# Fitting an antibody to the bacterial toxin RelE

This site on RelE, a bacterial addiction module toxin, poses a mixed chemical problem. Leucines and isoleucines lie among lysines, arginines and acidic residues, so a binder must cover greasy surface while accommodating charges that are costly to strip of water.

Target sequence: MYEIIIKKSALKELRNIPKTLRLQIITKIDELASDLRPQGVKKLESSKNDYRIRVGDFRIVYQIYDDRLIIDVIKVAHRREVYKNK

Starting antibody Fv: VH: QVQLVQSGAEVKKPGASVKVSCKASGYTFTSYSINWVRQATGQGLEWMGWIKPSDGRTGYAQKFQGRVTMTRNTSISTAYMELSSLRSEDTAVYYCARSDILPFFDGLDYWGQGTTVTVSS VL: QSVLTQPPSVSAAPGQKVTISCSGSSSNYDGYFVSWYQQLPGTAPKLLIYDINSRFSGIPDRFSGSKSGTSATLGITGLQTGDEADYYCGTTASYRPFVLVFGGGTKLTVL

Folding the sequences together gives this model.
Amino acid sequence: MYEIIIKKSALKELRNIPKTLRLQIITKIDELASDLRPQGVKKLESSKNDYRIRVGDFRIVYQIYDDRLIIDVIKVAHRREVYKNK
Amino acid sequence: QVQLVQSGAEVKKPGASVKVSCKASGYTFTSYSINWVRQATGQGLEWMGWIKPSDGRTGYAQKFQGRVTMTRNTSISTAYMELSSLRSEDTAVYYCARSDILPFFDGLDYWGQGTTVTVSS
Amino acid sequence: QSVLTQPPSVSAAPGQKVTISCSGSSSNYDGYFVSWYQQLPGTAPKLLIYDINSRFSGIPDRFSGSKSGTSATLGITGLQTGDEADYYCGTTASYRPFVLVFGGGTKLTVL
Repeated sequence: MYEIIIKKSALKELRNIPKTLRLQIITKIDELASDLRPQGVKKLESSKNDYRIRVGDFRIVYQIYDDRLIIDVIKVAHRREVYKNK
Repeated sequence: QVQLVQSGAEVKKPGASVKVSCKASGYTFTSYSINWVRQATGQGLEWMGWIKPSDGRTGYAQKFQGRVTMTRNTSISTAYMELSSLRSEDTAVYYCARSDILPFFDGLDYWGQGTTVTVSS
Repeated sequence: QSVLTQPPSVSAAPGQKVTISCSGSSSNYDGYFVSWYQQLPGTAPKLLIYDINSRFSGIPDRFSGSKSGTSATLGITGLQTGDEADYYCGTTASYRPFVLVFGGGTKLTVL
């Protein structure tokens, strides 16, 4: 069972999402602890360790650290903004 | 109507264990977490730990690590907190309280009525 | 250090305003997701404010919350004798999201 960590910036993004949708997102994040690469996950080619899942119009970007049994949620963003950085 | 109903008061001797129950109703038990908080007479609130009912994961405050065990039975929507090796300073009211499934967003929104545990010789 | 500091007591007359502060260390506490609880004598705590400034269901608007930096503030206006209680702030530490920390509590006396 992996430990879930959420970066401060991702927590701040989650704070600004309406509660009903936020609960859906939190539930999917929590499920990562026992299903690291759920159906529909995408490994982002722009990084060595970034994975993305979808919840509604939002994308959740996370990293997997098998050596520490950690999933680190690094970004929660509206679908149009996730891929615009170099 | 979210409700958390706890088991009744307990009187224990030093060295014994106590197990407090917290029965939830009015919501989907596995979609939220249960936290345990205690309060000695005239003292502040002290967080003890939490349990996620859907998979049984727990996190304990370091002070209680090794003495506390939190469990649940999802078929009856009930969480449990067991504290072993009791001493007089464990005399307190023990509360269960609900939080988000990852316990850092909406605080502890619904609380049980509390369970008084008295540890005396 | 993630200790939350509250004044041990405050007092004011009925109809007046009080504020209660809750201060934490900036190194381990970023001030997100602060909640406030009221505990009337002999009762379980009750959620007043979550997410810094959001009132929980059924909480009157004379209770308010705010934050500046690592300091959060609960404001109570139009004080009533029934507001005499202990008040606690709480937060989840952002580095360890499974650890909840409470302030030491503030006793409000309505004189």

All structures and outcomes here are computed, and none has been confirmed by experiment. Numbering is sequential along each chain. Antibody residues are marked heavy or light, and all others belong to the target. Each step mutates the template, the best design so far, and only mutations that improve on it are carried forward.

## Step 1

What do light p.Asp51Gln and light p.Asn53Trp do?

Result: Predicted affinity holds about level. Light Gln51 gives up the aspartate's salt bridge to target Arg15, and light Trp53 only grazes that arginine. The bridge seems dispensable in this setting.

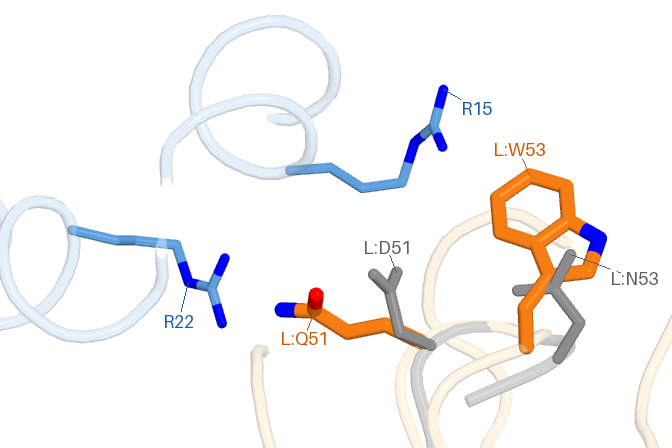
Light p.Asp51Gln and p.Asn53Trp are shown near target Arg15 and Arg22, with old side chains gray, new ones orange and target residues blue. These views use one predicted model apiece and draw its polar contacts as dashes; the text goes by what most predictions agree on, which may be fewer bonds.

## Step 2

How do heavy p.Asp100Ala and heavy p.Phe105Arg fare?

Result: The design ranks lower. In the template, heavy Asp100 skims Ile26, while heavy Phe105 rests against Leu11, Leu14, Arg22 and Ile26. The mutant cannot be placed reliably, so its contacts are unknown. Arginine plausibly suits this greasy, positively bordered patch poorly, but neither mutation is tested alone.

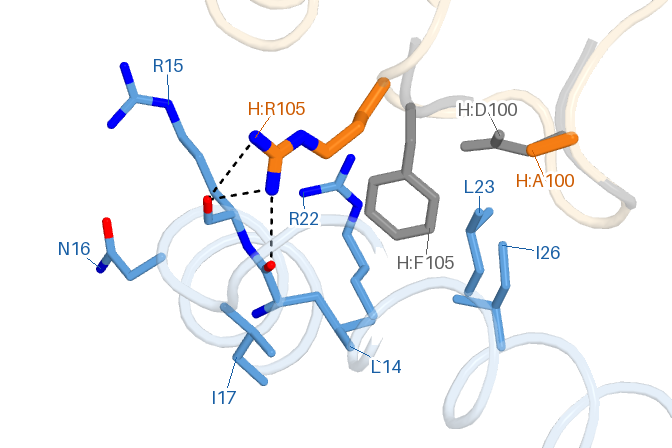
Heavy p.Phe105Arg and p.Asp100Ala are shown with target residues including Leu14, Arg22 and Ile26.

## Step 3

What follows from heavy p.Tyr32Asn with light p.Asp51Met?

Result: The ranking hardly moves. Heavy position 32 loses a faint contact with Leu23. Light Met51 lies against Arg15 and Arg22 without a salt bridge, again suggesting that its position does not require a charge.

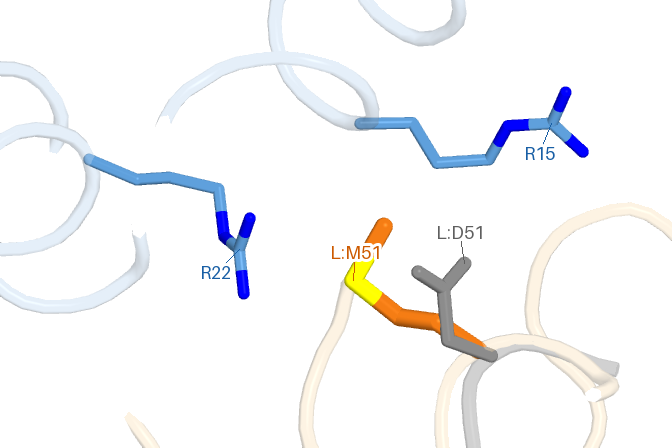
Light p.Asp51Met appears beside target Arg15 and Arg22.

## Step 4

What does heavy p.Asp100Phe do alone?

Result: Predicted affinity rises, and this design becomes the template. Where aspartate only brushed Ile26, the ring in CDR-H3 packs against helical Leu23 and Ile26. Burying these nonpolar side chains probably explains the gain, which comes even though heavy Asp106 loses its salt bridge to Lys19.

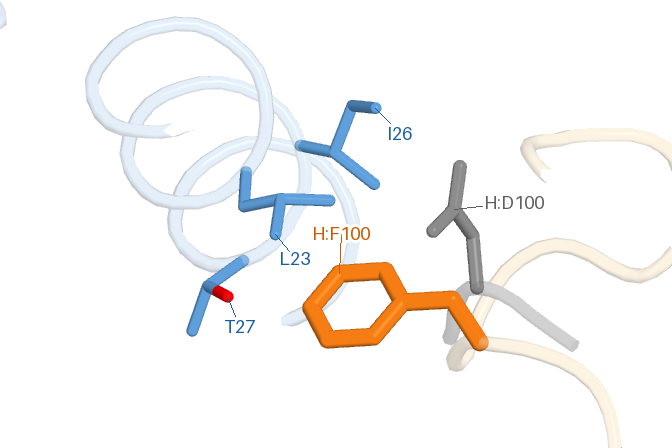
Heavy p.Asp100Phe is drawn with target Leu23, Ile26 and Thr27.

## Step 5

What happens with heavy p.Lys52Arg and heavy p.Phe100Val?

Result: The mutant is predicted to bind more weakly. Heavy Arg52 keeps the lysine's salt bridge to Asp30, but heavy Val100 loses Ile26 and scarcely reaches Leu23. The smaller side chain is the likelier cause, though the pairing leaves this unproven.

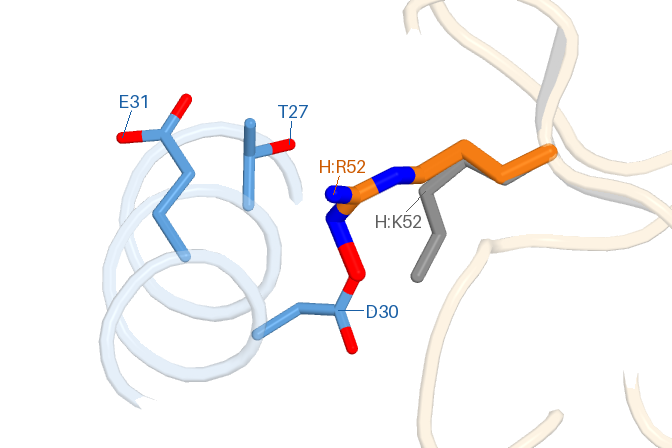
Heavy p.Lys52Arg is shown near target Thr27, Asp30 and Glu31, with the old binder laid onto the new pose.

## Step 6

How does the template respond to heavy p.Ile101Val and light p.Tyr95Asp?

Result: Predicted affinity is essentially unchanged. Heavy Val101 keeps Asp30 but lets go of Thr27. Light position 95 trades packing on Lys8 and Leu11 for a glancing approach to Ile5 and Ile6. New contacts nearby, including light Pro97 on Ile6, may compensate.

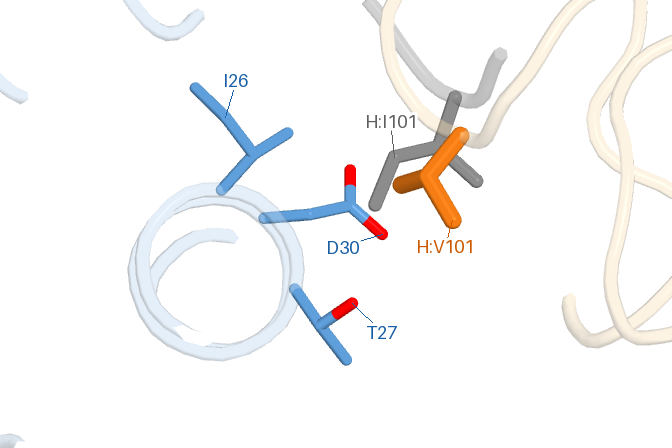
Heavy p.Ile101Val appears with target Ile26, Thr27 and Asp30.

## Step 7

What comes of heavy p.Leu102Phe with light p.Asn28Tyr?

Result: The design is predicted to bind more tightly, and both mutations enter the template. Heavy Phe102 retains the leucine's contact with Ile26 and extends to Ile4 and Ile6, so the larger ring appears to span the hydrophobic surface between helix and strand. Light position 28, previously without a steady partner, gains a backbone hydrogen bond to Lys8. Either mutation could contribute.

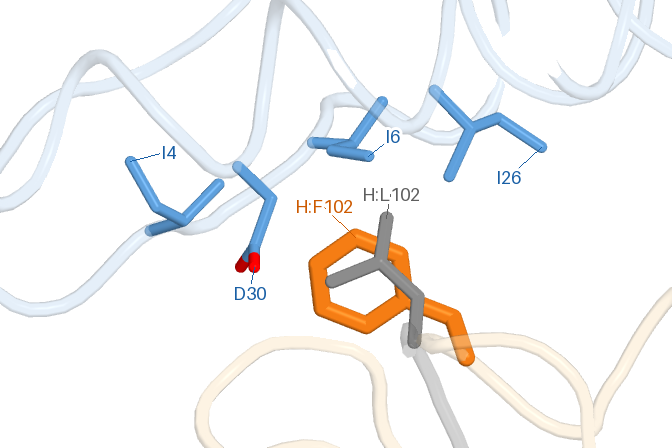
Heavy p.Leu102Phe is shown among target Ile4, Ile6, Ile26 and Asp30.

## Step 8

What about light p.Tyr95Asp combined with light p.Phe98Tyr?

Result: This pair ranks higher and joins the template. Light Asp95 settles against Ile5 and forms a backbone-to-backbone hydrogen bond with Ile6, residues the tyrosine only grazed. Light Tyr98 exchanges packing on those isoleucines for a hydrogen bond to Asp30, presumably through its hydroxyl. CDR-L3 may now sit better along the strand, but the credit cannot be divided.

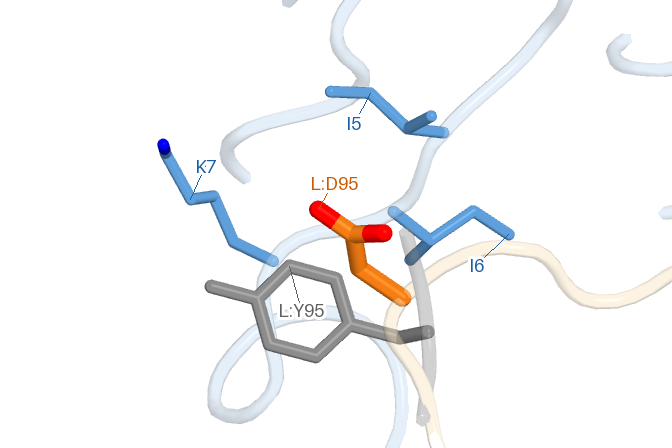
Light p.Tyr95Asp is drawn alongside target Ile5, Ile6 and Lys7.

## Step 9

Where do heavy p.Ile101Asn and light p.Asp95Ala lead?

Result: Predicted affinity falls sharply. Heavy Asn101 hydrogen-bonds to Thr27 but loses the isoleucine's packing on Ile26. Light Ala95 keeps the backbone bond to Ile6 but loses Ile5, and CDR-L1 loses polar contacts with Lys8. The new hydrogen bond apparently cannot repay these losses.

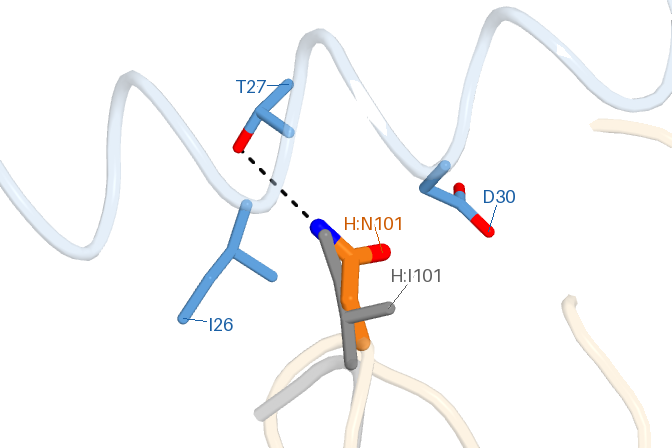
Heavy p.Ile101Asn appears near target Ile26, Thr27 and Asp30.

## Step 10

What does the reversion heavy p.Phe102Leu do?

Result: It is predicted to bind worse. Leucine still touches Ile26 but no longer reaches Ile6, and some light-chain bonds to Lys8 disappear. This single change supports a contribution from the phenylalanine itself, probably through its reach.

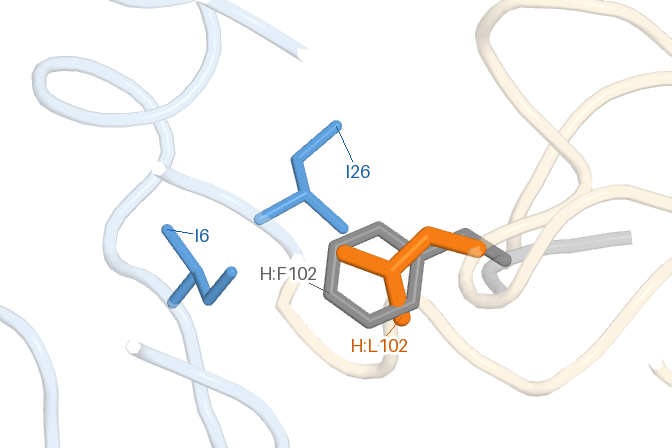
Heavy p.Phe102Leu is shown with target Ile6 and Ile26.

## Step 11

How does heavy p.Arg57Asp fare?

Result: The design ranks far lower. Heavy Arg57 forms a salt bridge with Asp30 and hydrogen-bonds to its backbone, whereas aspartate keeps only the contact with Met1. Losing those bonds and bringing negative charge toward an acid probably both hurt.

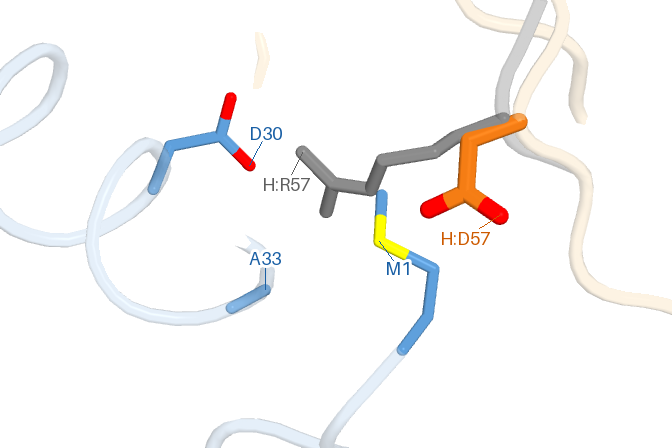
Heavy p.Arg57Asp is drawn with target Met1, Asp30 and Ala33.

## Step 12

What is the effect of heavy p.Ile101Tyr?

Result: Predicted affinity falls. Tyrosine touches Ile26, Thr27 and Asp30 just as isoleucine does, while light Ser27 loses a backbone hydrogen bond to Lys8. The local contacts do not explain the decline.

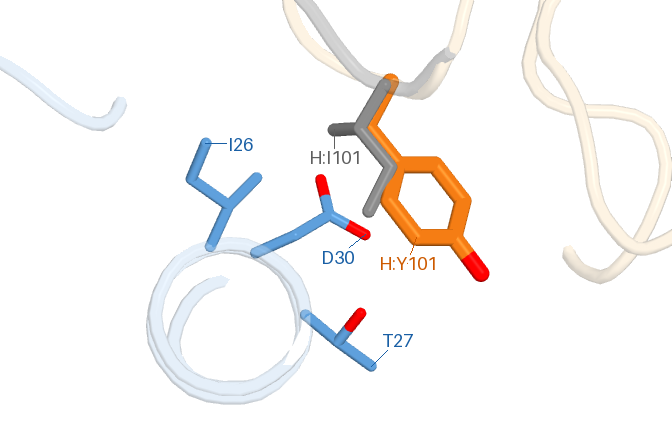
Heavy p.Ile101Tyr appears beside target Ile26, Thr27 and Asp30.

## Step 13

What happens when heavy p.Phe102Asp accompanies light p.Tyr98Phe?

Result: The mutant is predicted to bind much more weakly. Heavy Asp102 loses Ile6 and only skims Ile26, as might be expected of a charge facing hydrocarbon. Light Phe98 touches Ile4 instead of bonding to Asp30, and light Asp95 loses its hold on the strand. Both mutations may share the blame.

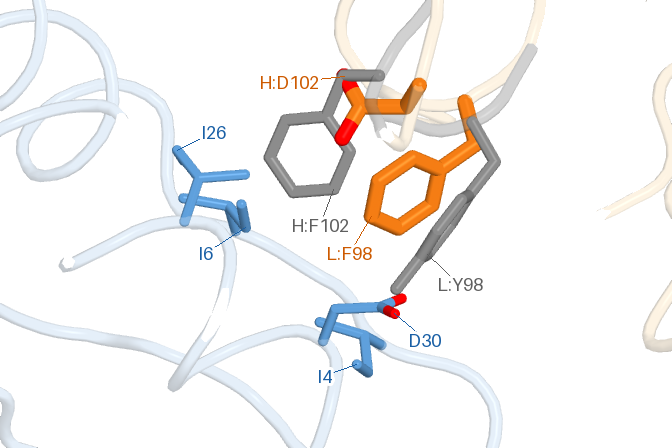
Light p.Tyr98Phe and heavy p.Phe102Asp are shown with target Ile4, Ile6, Ile26 and Asp30.

## Step 14

What do heavy p.Asp106Glu and light p.Arg96His change?

Result: Together they rank lower. Heavy Glu106 preserves the salt bridge to Lys19. Light His96 stays on Ile5 but replaces the arginine's salt bridge to Glu3 with a hydrogen bond. A shorter, mostly neutral histidine may suit that acid less well, although its effect is not isolated.

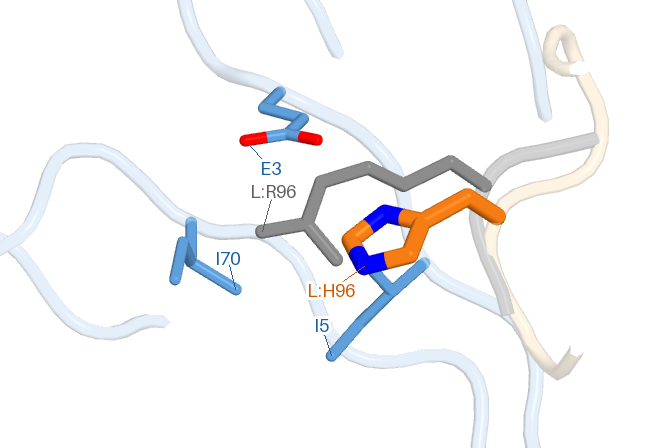
Light p.Arg96His is drawn near target Glu3, Ile5 and Ile70.

## Step 15

What does light p.Tyr29Phe do?

Result: Predicted affinity stays about the same. Neither ring makes a lasting contact with the target, so the hydroxyl seems to matter little.

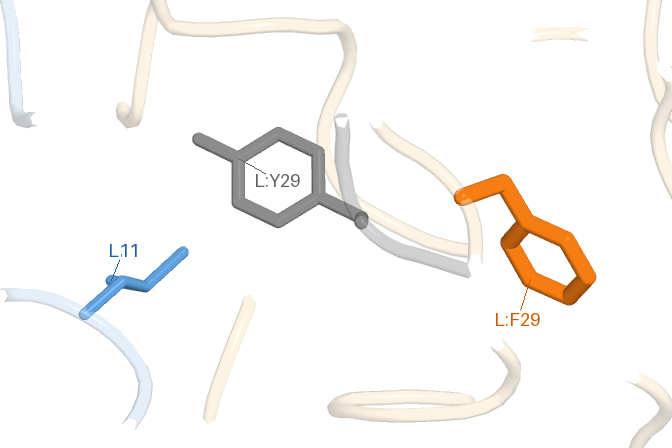
Light p.Tyr29Phe appears with target Leu11.

## Step 16

How do light p.Ser27Asn and light p.Pro97Met fare?

Result: The design is predicted to bind worse. Light Asn27 keeps the backbone bond to Lys8, and light Met97 still touches Ile6. However, light Asp95 loses its backbone bond to Ile6, and light Arg96 its packing on Glu3. Proline's rigidity may hold this loop against the strand, though it is not tested separately.

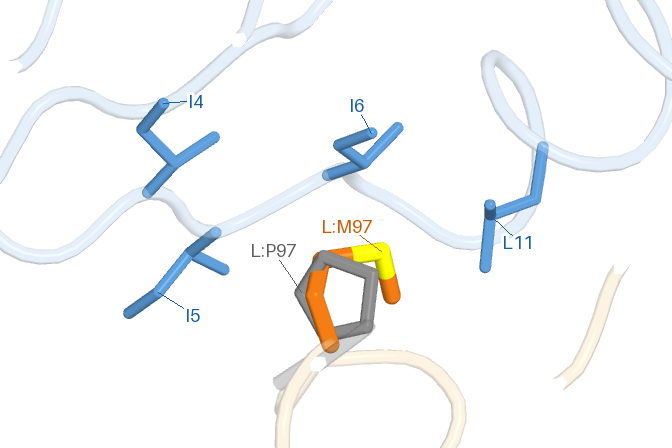
Light p.Pro97Met is shown with target Ile4, Ile5, Ile6 and Leu11.

## Which design stands at the end?

The best is the template from step 8, which ranks far higher than the start and has a confidently predicted interface. It carries heavy p.Asp100Phe and p.Leu102Phe, with light p.Asn28Tyr, p.Tyr95Asp and p.Phe98Tyr.

Final sequence: VH: QVQLVQSGAEVKKPGASVKVSCKASGYTFTSYSINWVRQATGQGLEWMGWIKPSDGRTGYAQKFQGRVTMTRNTSISTAYMELSSLRSEDTAVYYCARSFIFPFFDGLDYWGQGTTVTVSS VL: QSVLTQPPSVSAAPGQKVTISCSGSSSYYDGYFVSWYQQLPGTAPKLLIYDINSRFSGIPDRFSGSKSGTSATLGITGLQTGDEADYYCGTTASDRPYVLVFGGGTKLTVL

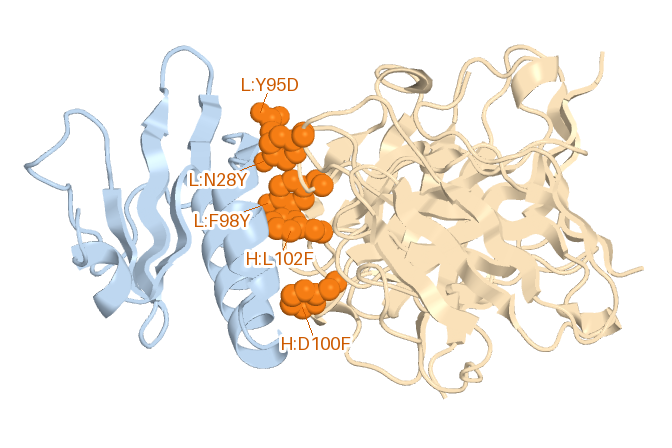
The whole final complex shows the target in pale blue, the binder in pale orange and side chains that differ from the start as orange spheres.

## What does this target want from a binder?

The predictions favor a hydrophobic CDR-H3, with phenylalanine at heavy 100 against Leu23 and at heavy 102 across Ile6 and Ile26. Heavy 101 appears to prefer a compact, branched nonpolar side chain, and heavy Phe105 covers Arg22 and Ile26.

Around that core, they favor complementary polar groups. Target Asp30 is met by heavy Arg57, which has the clearest support, along with heavy Lys52 and light Tyr98. On evidence from paired mutations, light Asp95, Arg96 and Pro97 suit the strand from Glu3 to Ile6. Polar contacts between CDR-L1 and Lys8 often fade in lower-ranked designs, whereas light 29 and light 51 tolerate the replacements tried.

The predictions argue against putting charge into the hydrophobic core, shrinking its rings, placing asparagine or tyrosine at heavy 101, reversing the charge at heavy 57, or disturbing the backbone pairing with Ile6.